Engineer: The target is a ricin B lectin domain-containing protein from Streptomyces sp. NRRL F-5755, possibly just one domain of it.

Target sequence: MTLAFLFRHQKSGLFLGVQGDSKDPSKLTELQGLRPLSGLAAQTWILSSAGAGDVFEAHARNRHSGLYLNVVDYNSEPGAAVEQWNFQDTNRPELAKNFKVWRIEPAGIGSVAVKNRKSGLYLTPRGFNGTEKAVVEQQPLAKEGDPNRDSQLWQLIPVGAGLGDLKAVLGG

Starting minibinder: MTLKELIKKLKNLGGFKDDDEVAKLLIEAMAEGLKSDNPKEREKIIAKFIVEKFKSGQKDKVFELVTEVIEDHLIYLS

Predicted structure:
Amino acid sequence: MTLAFLFRHQKSGLFLGVQGDSKDPSKLTELQGLRPLSGLAAQTWILSSAGAGDVFEAHARNRHSGLYLNVVDYNSEPGAAVEQWNFQDTNRPELAKNFKVWRIEPAGIGSVAVKNRKSGLYLTPRGFNGTEKAVVEQQPLAKEGDPNRDSQLWQLIPVGAGLGDLKAVLGG
Amino acid sequence: MTLKELIKKLKNLGGFKDDDEVAKLLIEAMAEGLKSDNPKEREKIIAKFIVEKFKSGQKDKVFELVTEVIEDHLIYLS
């Protein structure tokens, strides 16, 4: 099952994209202003189911590049940057696949937190910063009430096929 | 109906000159609608958000179009 979304950073209103709208592997993700329609694909992430559980887990493929949301060097540490990368890695195929699985967790009304299955860390703009070009990385989820938690919330804005599945994902 | 088709219809009804302006409006409206966890209320919020930005006198027709299209149609990028 596949669904296409913009990942809107709730606190800033900016969108998850790839530096330079690049098609190249290893390019980092960052917060961006909304692209015009001609460039919107570069901010569009196609979610496909990556598991069978009672929690939505998915691979996220950039519509422009065809590459997958990944943690640089399969690093499990806080602060490791999030990039786009090839789906497979012949040296460590299971590790490579598992680091591209992201769990979409409800985190308030209409918002989600996005957790890497392997590291257990959450998609977060560096420094909890809501500015354009802020690199997106992984961090522990801040506690409820911590102002930094607001920078770890995302709205998945549907822009593709599978609208019925979108209602299920967003609690509709 | 696709996102591109919806944008074209809203552009024509609202007299907007720019597809990107309508696309931004739709995306912002959907973000606003996500502030409600009630699906029917979400559709109303989205429709009201869009209608409030229209400068034409066809607000009722736009409201009906948006609510019907969002409820039952697929949206995708070209």

Analyst: All structures and effects on binding here are computed, not measured, and reflect how a structure prediction model scores the interface.

Engineer: What does Ile7Gln do to the binder?

Analyst: It is predicted to weaken binding greatly. Ile7, in helix 1, rests against the target's Leu37, and with glutamine the model cannot place the binder reliably. A polar amide is probably a poor partner for that leucine.

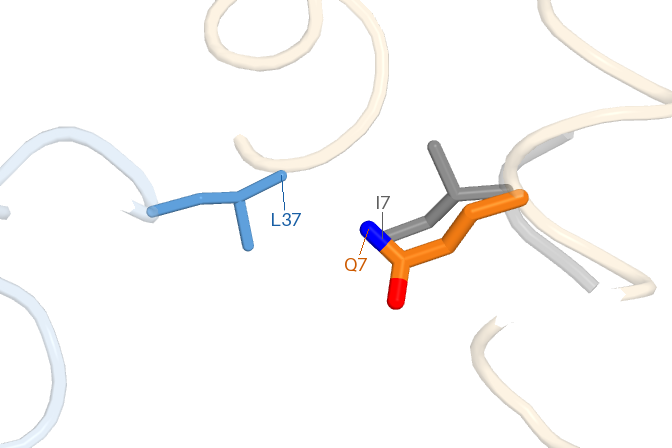
Ile7Gln overlaid on the template's pose near target Leu37, with the old side chain gray, the new one orange and target residues blue. Throughout, dashed lines are the polar contacts of just the one model drawn; the text goes by what most predictions agree on, which may be fewer bonds.

Engineer: What about Met30Arg/Ala31Glu/Leu34Met, all in helix 2?

Analyst: That variant comes out far behind in the prediction, with no trustworthy pose. In the template, Met30 lies against target Ile157, Ala31 meets target Arg8 and hydrogen-bonds through its backbone to Gln155, and binder Leu34 only skims the surface. Two new charges may disrupt this packing, but no single change can be blamed.

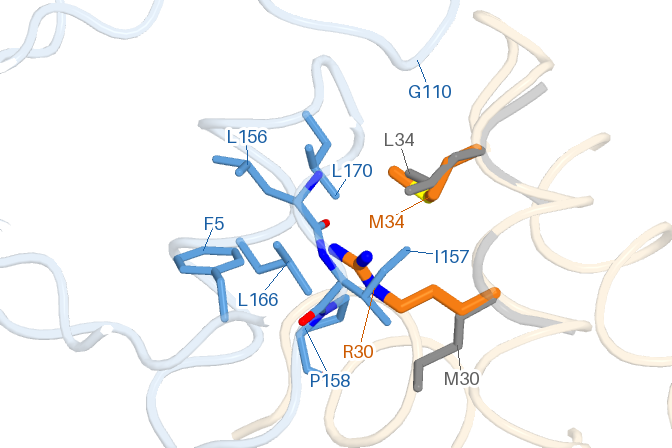
Met30Arg and Leu34Met overlaid on the template's pose, with target residues including Leu156, Ile157 and Pro158.

Engineer: And Asp20Leu?

Analyst: Predicted binding is much weaker. Asp20, in helix 2, sits against the target's Pro36 and hydrogen-bonds to the backbone of its Leu37. Leucine's side chain cannot make that bond, which may be why the binder finds no dependable placement.

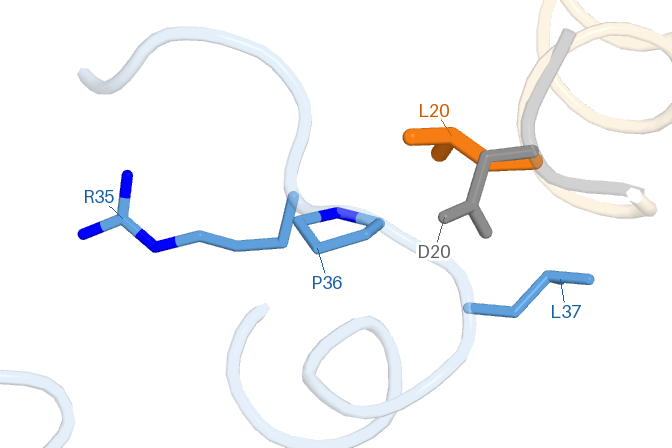
Asp20Leu overlaid on the template's pose beside target Arg35, Pro36 and Leu37.

Engineer: How does Asp37Ile fare?

Analyst: It is far inferior by the score, and the pose becomes uncertain. The binder's Asp37 is a loop residue that only grazes target Ile109, so the contacts do not explain a loss this large.

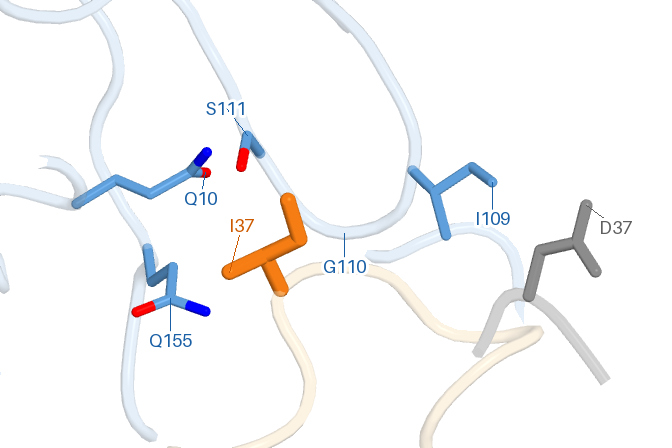
Asp37Ile overlaid on the template's pose near target Ile109, Gly110 and Gln155.

Engineer: What happens with Asp20Tyr?

Analyst: It is predicted to be harmful, though less so than leucine, and again no pose is convincing. Both replacements remove the small carboxylate, suggesting that the hydrogen bond to target Leu37 matters more here than extra hydrophobic surface.

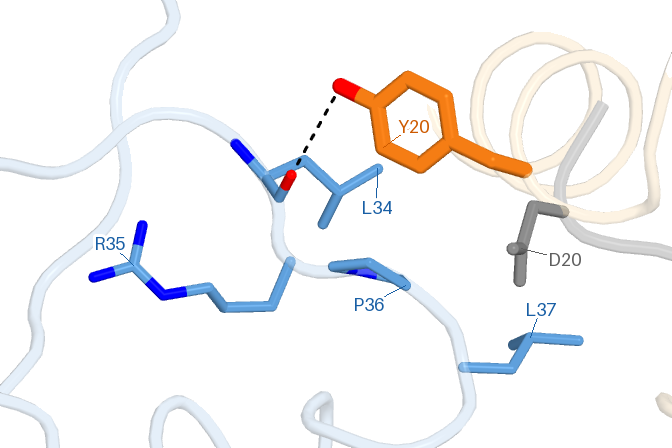
Asp20Tyr beside target Leu34, Arg35, Pro36 and Leu37.

Engineer: Take Ala23Ser/Ala31Met/Leu77Arg.

Analyst: Predicted binding is far weaker, with no reliable placement. In the template, Ala23 in helix 2 touches target Leu37, Ala31 fits against target Arg8, and Leu77 in the C-terminal tail lies on target Thr44, Arg63 and Val159. Added polarity, crowding at position 31 or repulsion from Arg63 could each contribute.

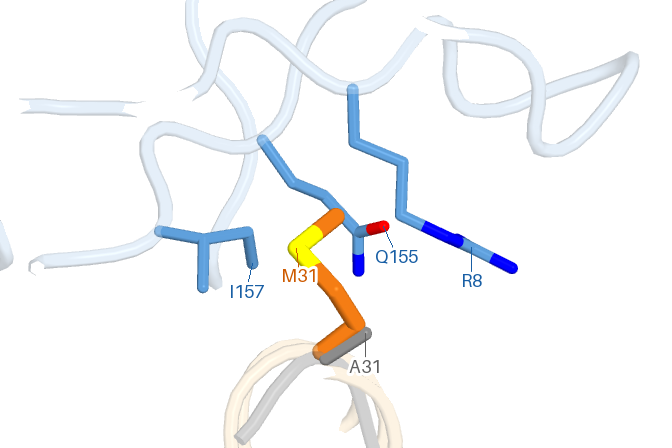
Ala31Met overlaid on the template's pose near target Arg8, Gln155 and Ile157.

Engineer: And Ile27Leu/Leu34Met/Leu77Ser?

Analyst: The combination is predicted to weaken binding sharply, and the pose is left in doubt. Ile27, in helix 2, normally nestles among the target's Leu6, Phe15 and Leu34. Leucine branches differently and may fit less well, while serine strips the tail of a hydrophobic contact. Neither effect can be separated from the binder's Leu34Met.

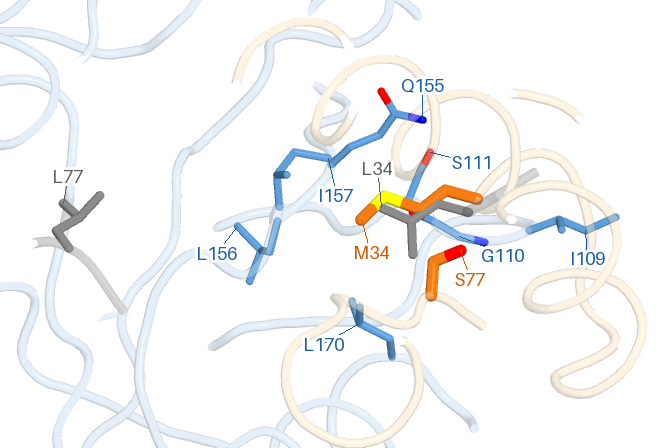
Leu34Met and Leu77Ser overlaid on the template's pose, with target residues including Ile109, Gln155 and Ile157.

Engineer: What does Ser36Trp do?

Analyst: It is predicted to be harmless, but no better, so the starting design remains the template. The pose shifts, yet tryptophan in this binder loop only brushes target Ile109, as serine does. The large ring seems to find little to pack against.

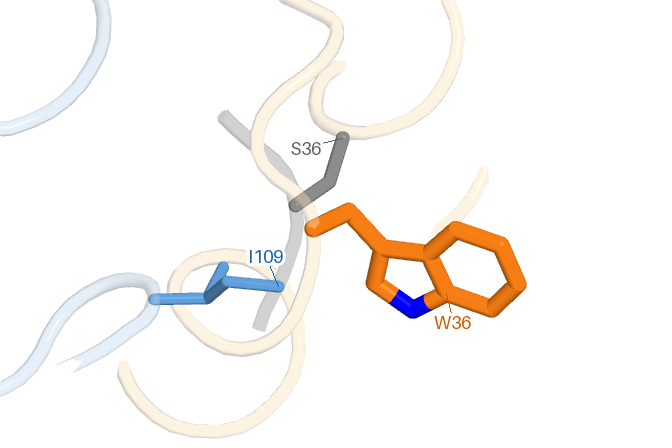
Ser36Trp near target Ile109.

Engineer: How about Ser78Ile, at the binder's C-terminus?

Analyst: It is predicted to strengthen binding and becomes the template. Serine only just reaches target Arg63, and isoleucine has no consistent target contact, so direct packing does not explain the gain. The binder does settle differently, which may play a part.

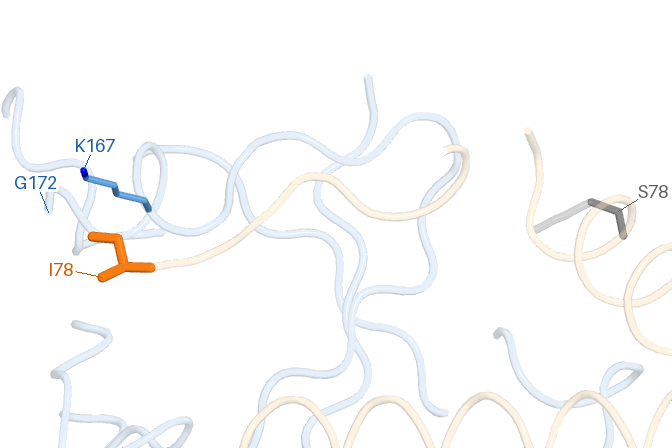
Ser78Ile near target Lys167 and Gly172, with the old binder overlaid on the new pose.

Engineer: On that template, what about His73Met?

Analyst: It comes out behind in the prediction. Histidine, in helix 4, lightly touches target Gly160, whereas methionine packs against target Leu163. That pairing looks chemically reasonable and leaves the loss unexplained: a new hydrophobic contact need not improve a design.

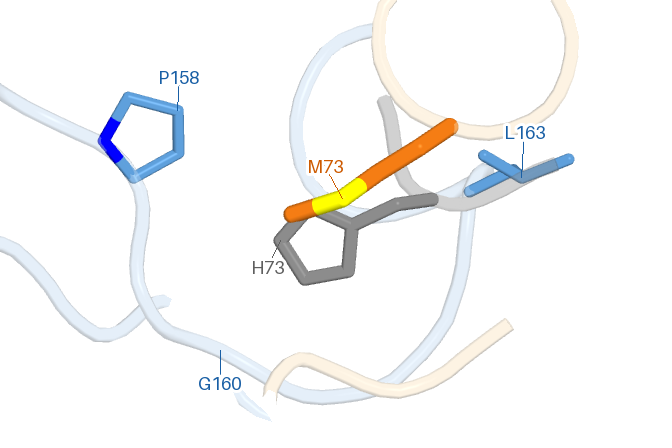
His73Met near target Pro158, Gly160 and Leu163.

Engineer: And Ile75Ser?

Analyst: Predicted binding is weaker. In the current template, Ile75 in the tail leans on target Leu163. Serine keeps no lasting contact and the pose moves, so a sizable hydrophobic side chain probably helps hold the tail down.

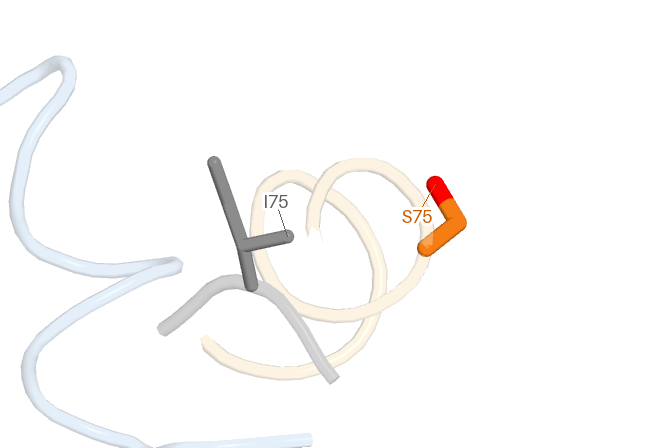
Ile75Ser, with the old binder overlaid on the new pose and no target residue close enough to draw.

Engineer: What comes of Met30Gln/His73Met/Tyr76Phe?

Analyst: The variant is inferior by the score. Met30 covers target Ile157 and Pro158, while glutamine keeps only Ile157. Met73 has no stable contact, and Phe76 in the tail skims target Pro158 and Gly160, where tyrosine has no steady partner. The pose shifts, and binder Leu3 loses target Val159. His73Met is unfavorable by itself, so the other two changes are hard to judge.

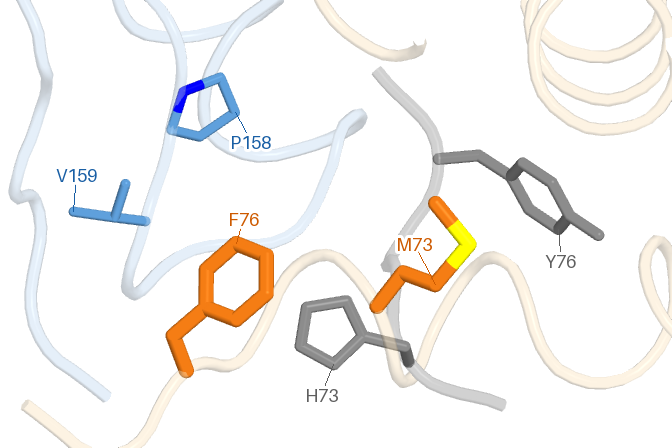
His73Met and Tyr76Phe near target Pro158 and Val159, with the old binder overlaid on the new pose.

Engineer: And Leu3Phe/Asp72Lys/Tyr76Phe?

Analyst: This set comes out ahead in the prediction and is carried forward as the template. Phe3, in helix 1, keeps leucine's contact with target Val159, and Phe76 now packs on target Pro158. Position 72, in helix 4, has no regular target contact with either residue. As the pose shifts, the binder's Ile75, Leu77 and Ile78 pick up the target's Leu3, Phe5 and Gly110, respectively. A better seated tail may explain the gain, but no one change can take the credit.

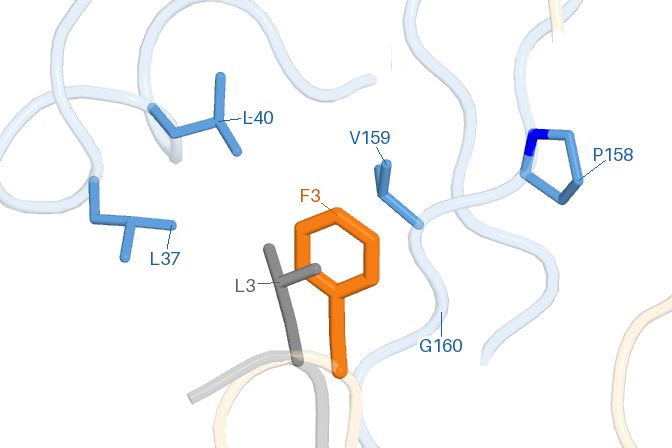
Leu3Phe among target Leu37, Leu40, Pro158, Val159 and Gly160.

Engineer: What does Ile7Asn do there?

Analyst: It is predicted to be very harmful. Isoleucine packs against target Leu37, which asparagine hardly reaches. The tail suffers too: Ile75 loses target Leu3, and Ile78 loses target Gly110 and Ser111. Together with the glutamine result, this suggests that position 7 needs a hydrophobic side chain.

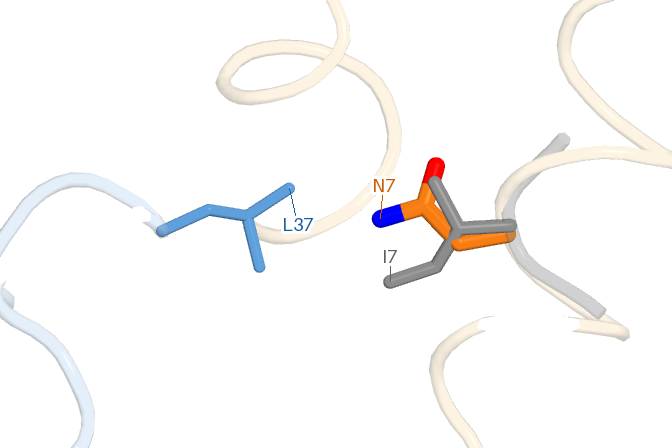
Ile7Asn beside target Leu37.

Engineer: How does Ser36Tyr fare?

Analyst: It is superior by the score and becomes the template. Tyrosine, like serine, only grazes target Ile109. Elsewhere, binder Leu34 gains target Gly110, and Ile75 trades target Leu3 for Leu163. The benefit may be indirect. Tryptophan is neutral here on an earlier template, so an aromatic ring alone is no clear explanation.

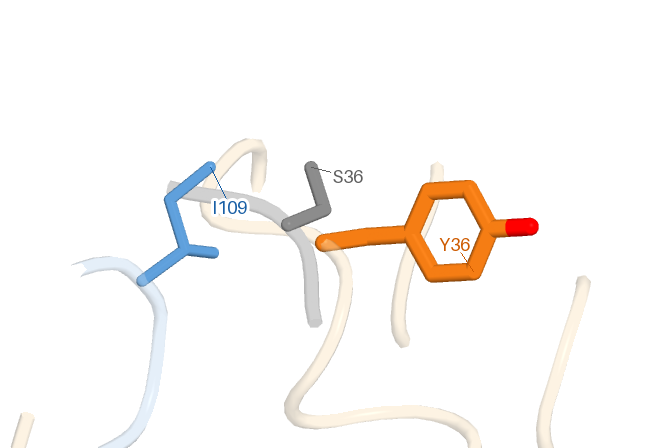
Ser36Tyr near target Ile109.

Engineer: Which design is best overall?

Analyst: The one carrying Leu3Phe/Ser36Tyr/Asp72Lys/Tyr76Phe/Ser78Ile. Its predicted binding is far stronger than the starting design's, and its interface is modelled with confidence.

Final sequence: MTFKELIKKLKNLGGFKDDDEVAKLLIEAMAEGLKYDNPKEREKIIAKFIVEKFKSGQKDKVFELVTEVIEKHLIFLI

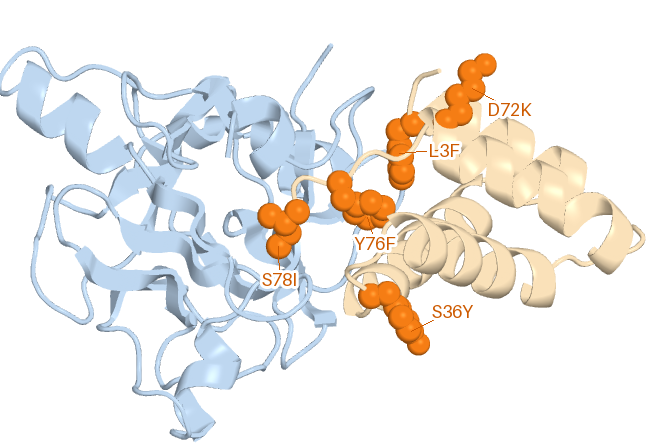
The whole final complex, with the target pale blue, the binder pale orange and side chains that differ from the start as orange spheres.

Engineer: So what does this target want from a binder?

Analyst: The predictions favor a mostly hydrophobic face with a few hydrogen bonds. In helix 2, binder Asp20 bonds to the backbone of target Leu37, while the small Ala23 touches that leucine and Ala31 fits beside target Arg8 and Gln155. Ile27 covers the target's Leu6, Phe15, Leu34 and Ile157, and Met30 its Ile157 and Pro158. Binder Lys24 lies on target Leu34, and binder Leu34 on target Gly110 and Gln155. Of these, only Asp20 is changed on its own. In helix 1, Phe3 covers target Val159, and position 7 favors isoleucine, although it is not among the final model's main contacts.

Large nonpolar side chains suit the tail: Ile75 on target Gly162 and Leu163, Phe76 on Pro158, Leu77 on Phe5, Ile104, Leu156 and Leu166, and Ile78 on Gly110 through Val112. Tyrosine is favored at binder position 36 despite little direct contact.

The predictions argue against polar replacements at binder positions 7 and 75, leucine or tyrosine in place of Asp20, isoleucine in place of Asp37, and methionine in place of His73.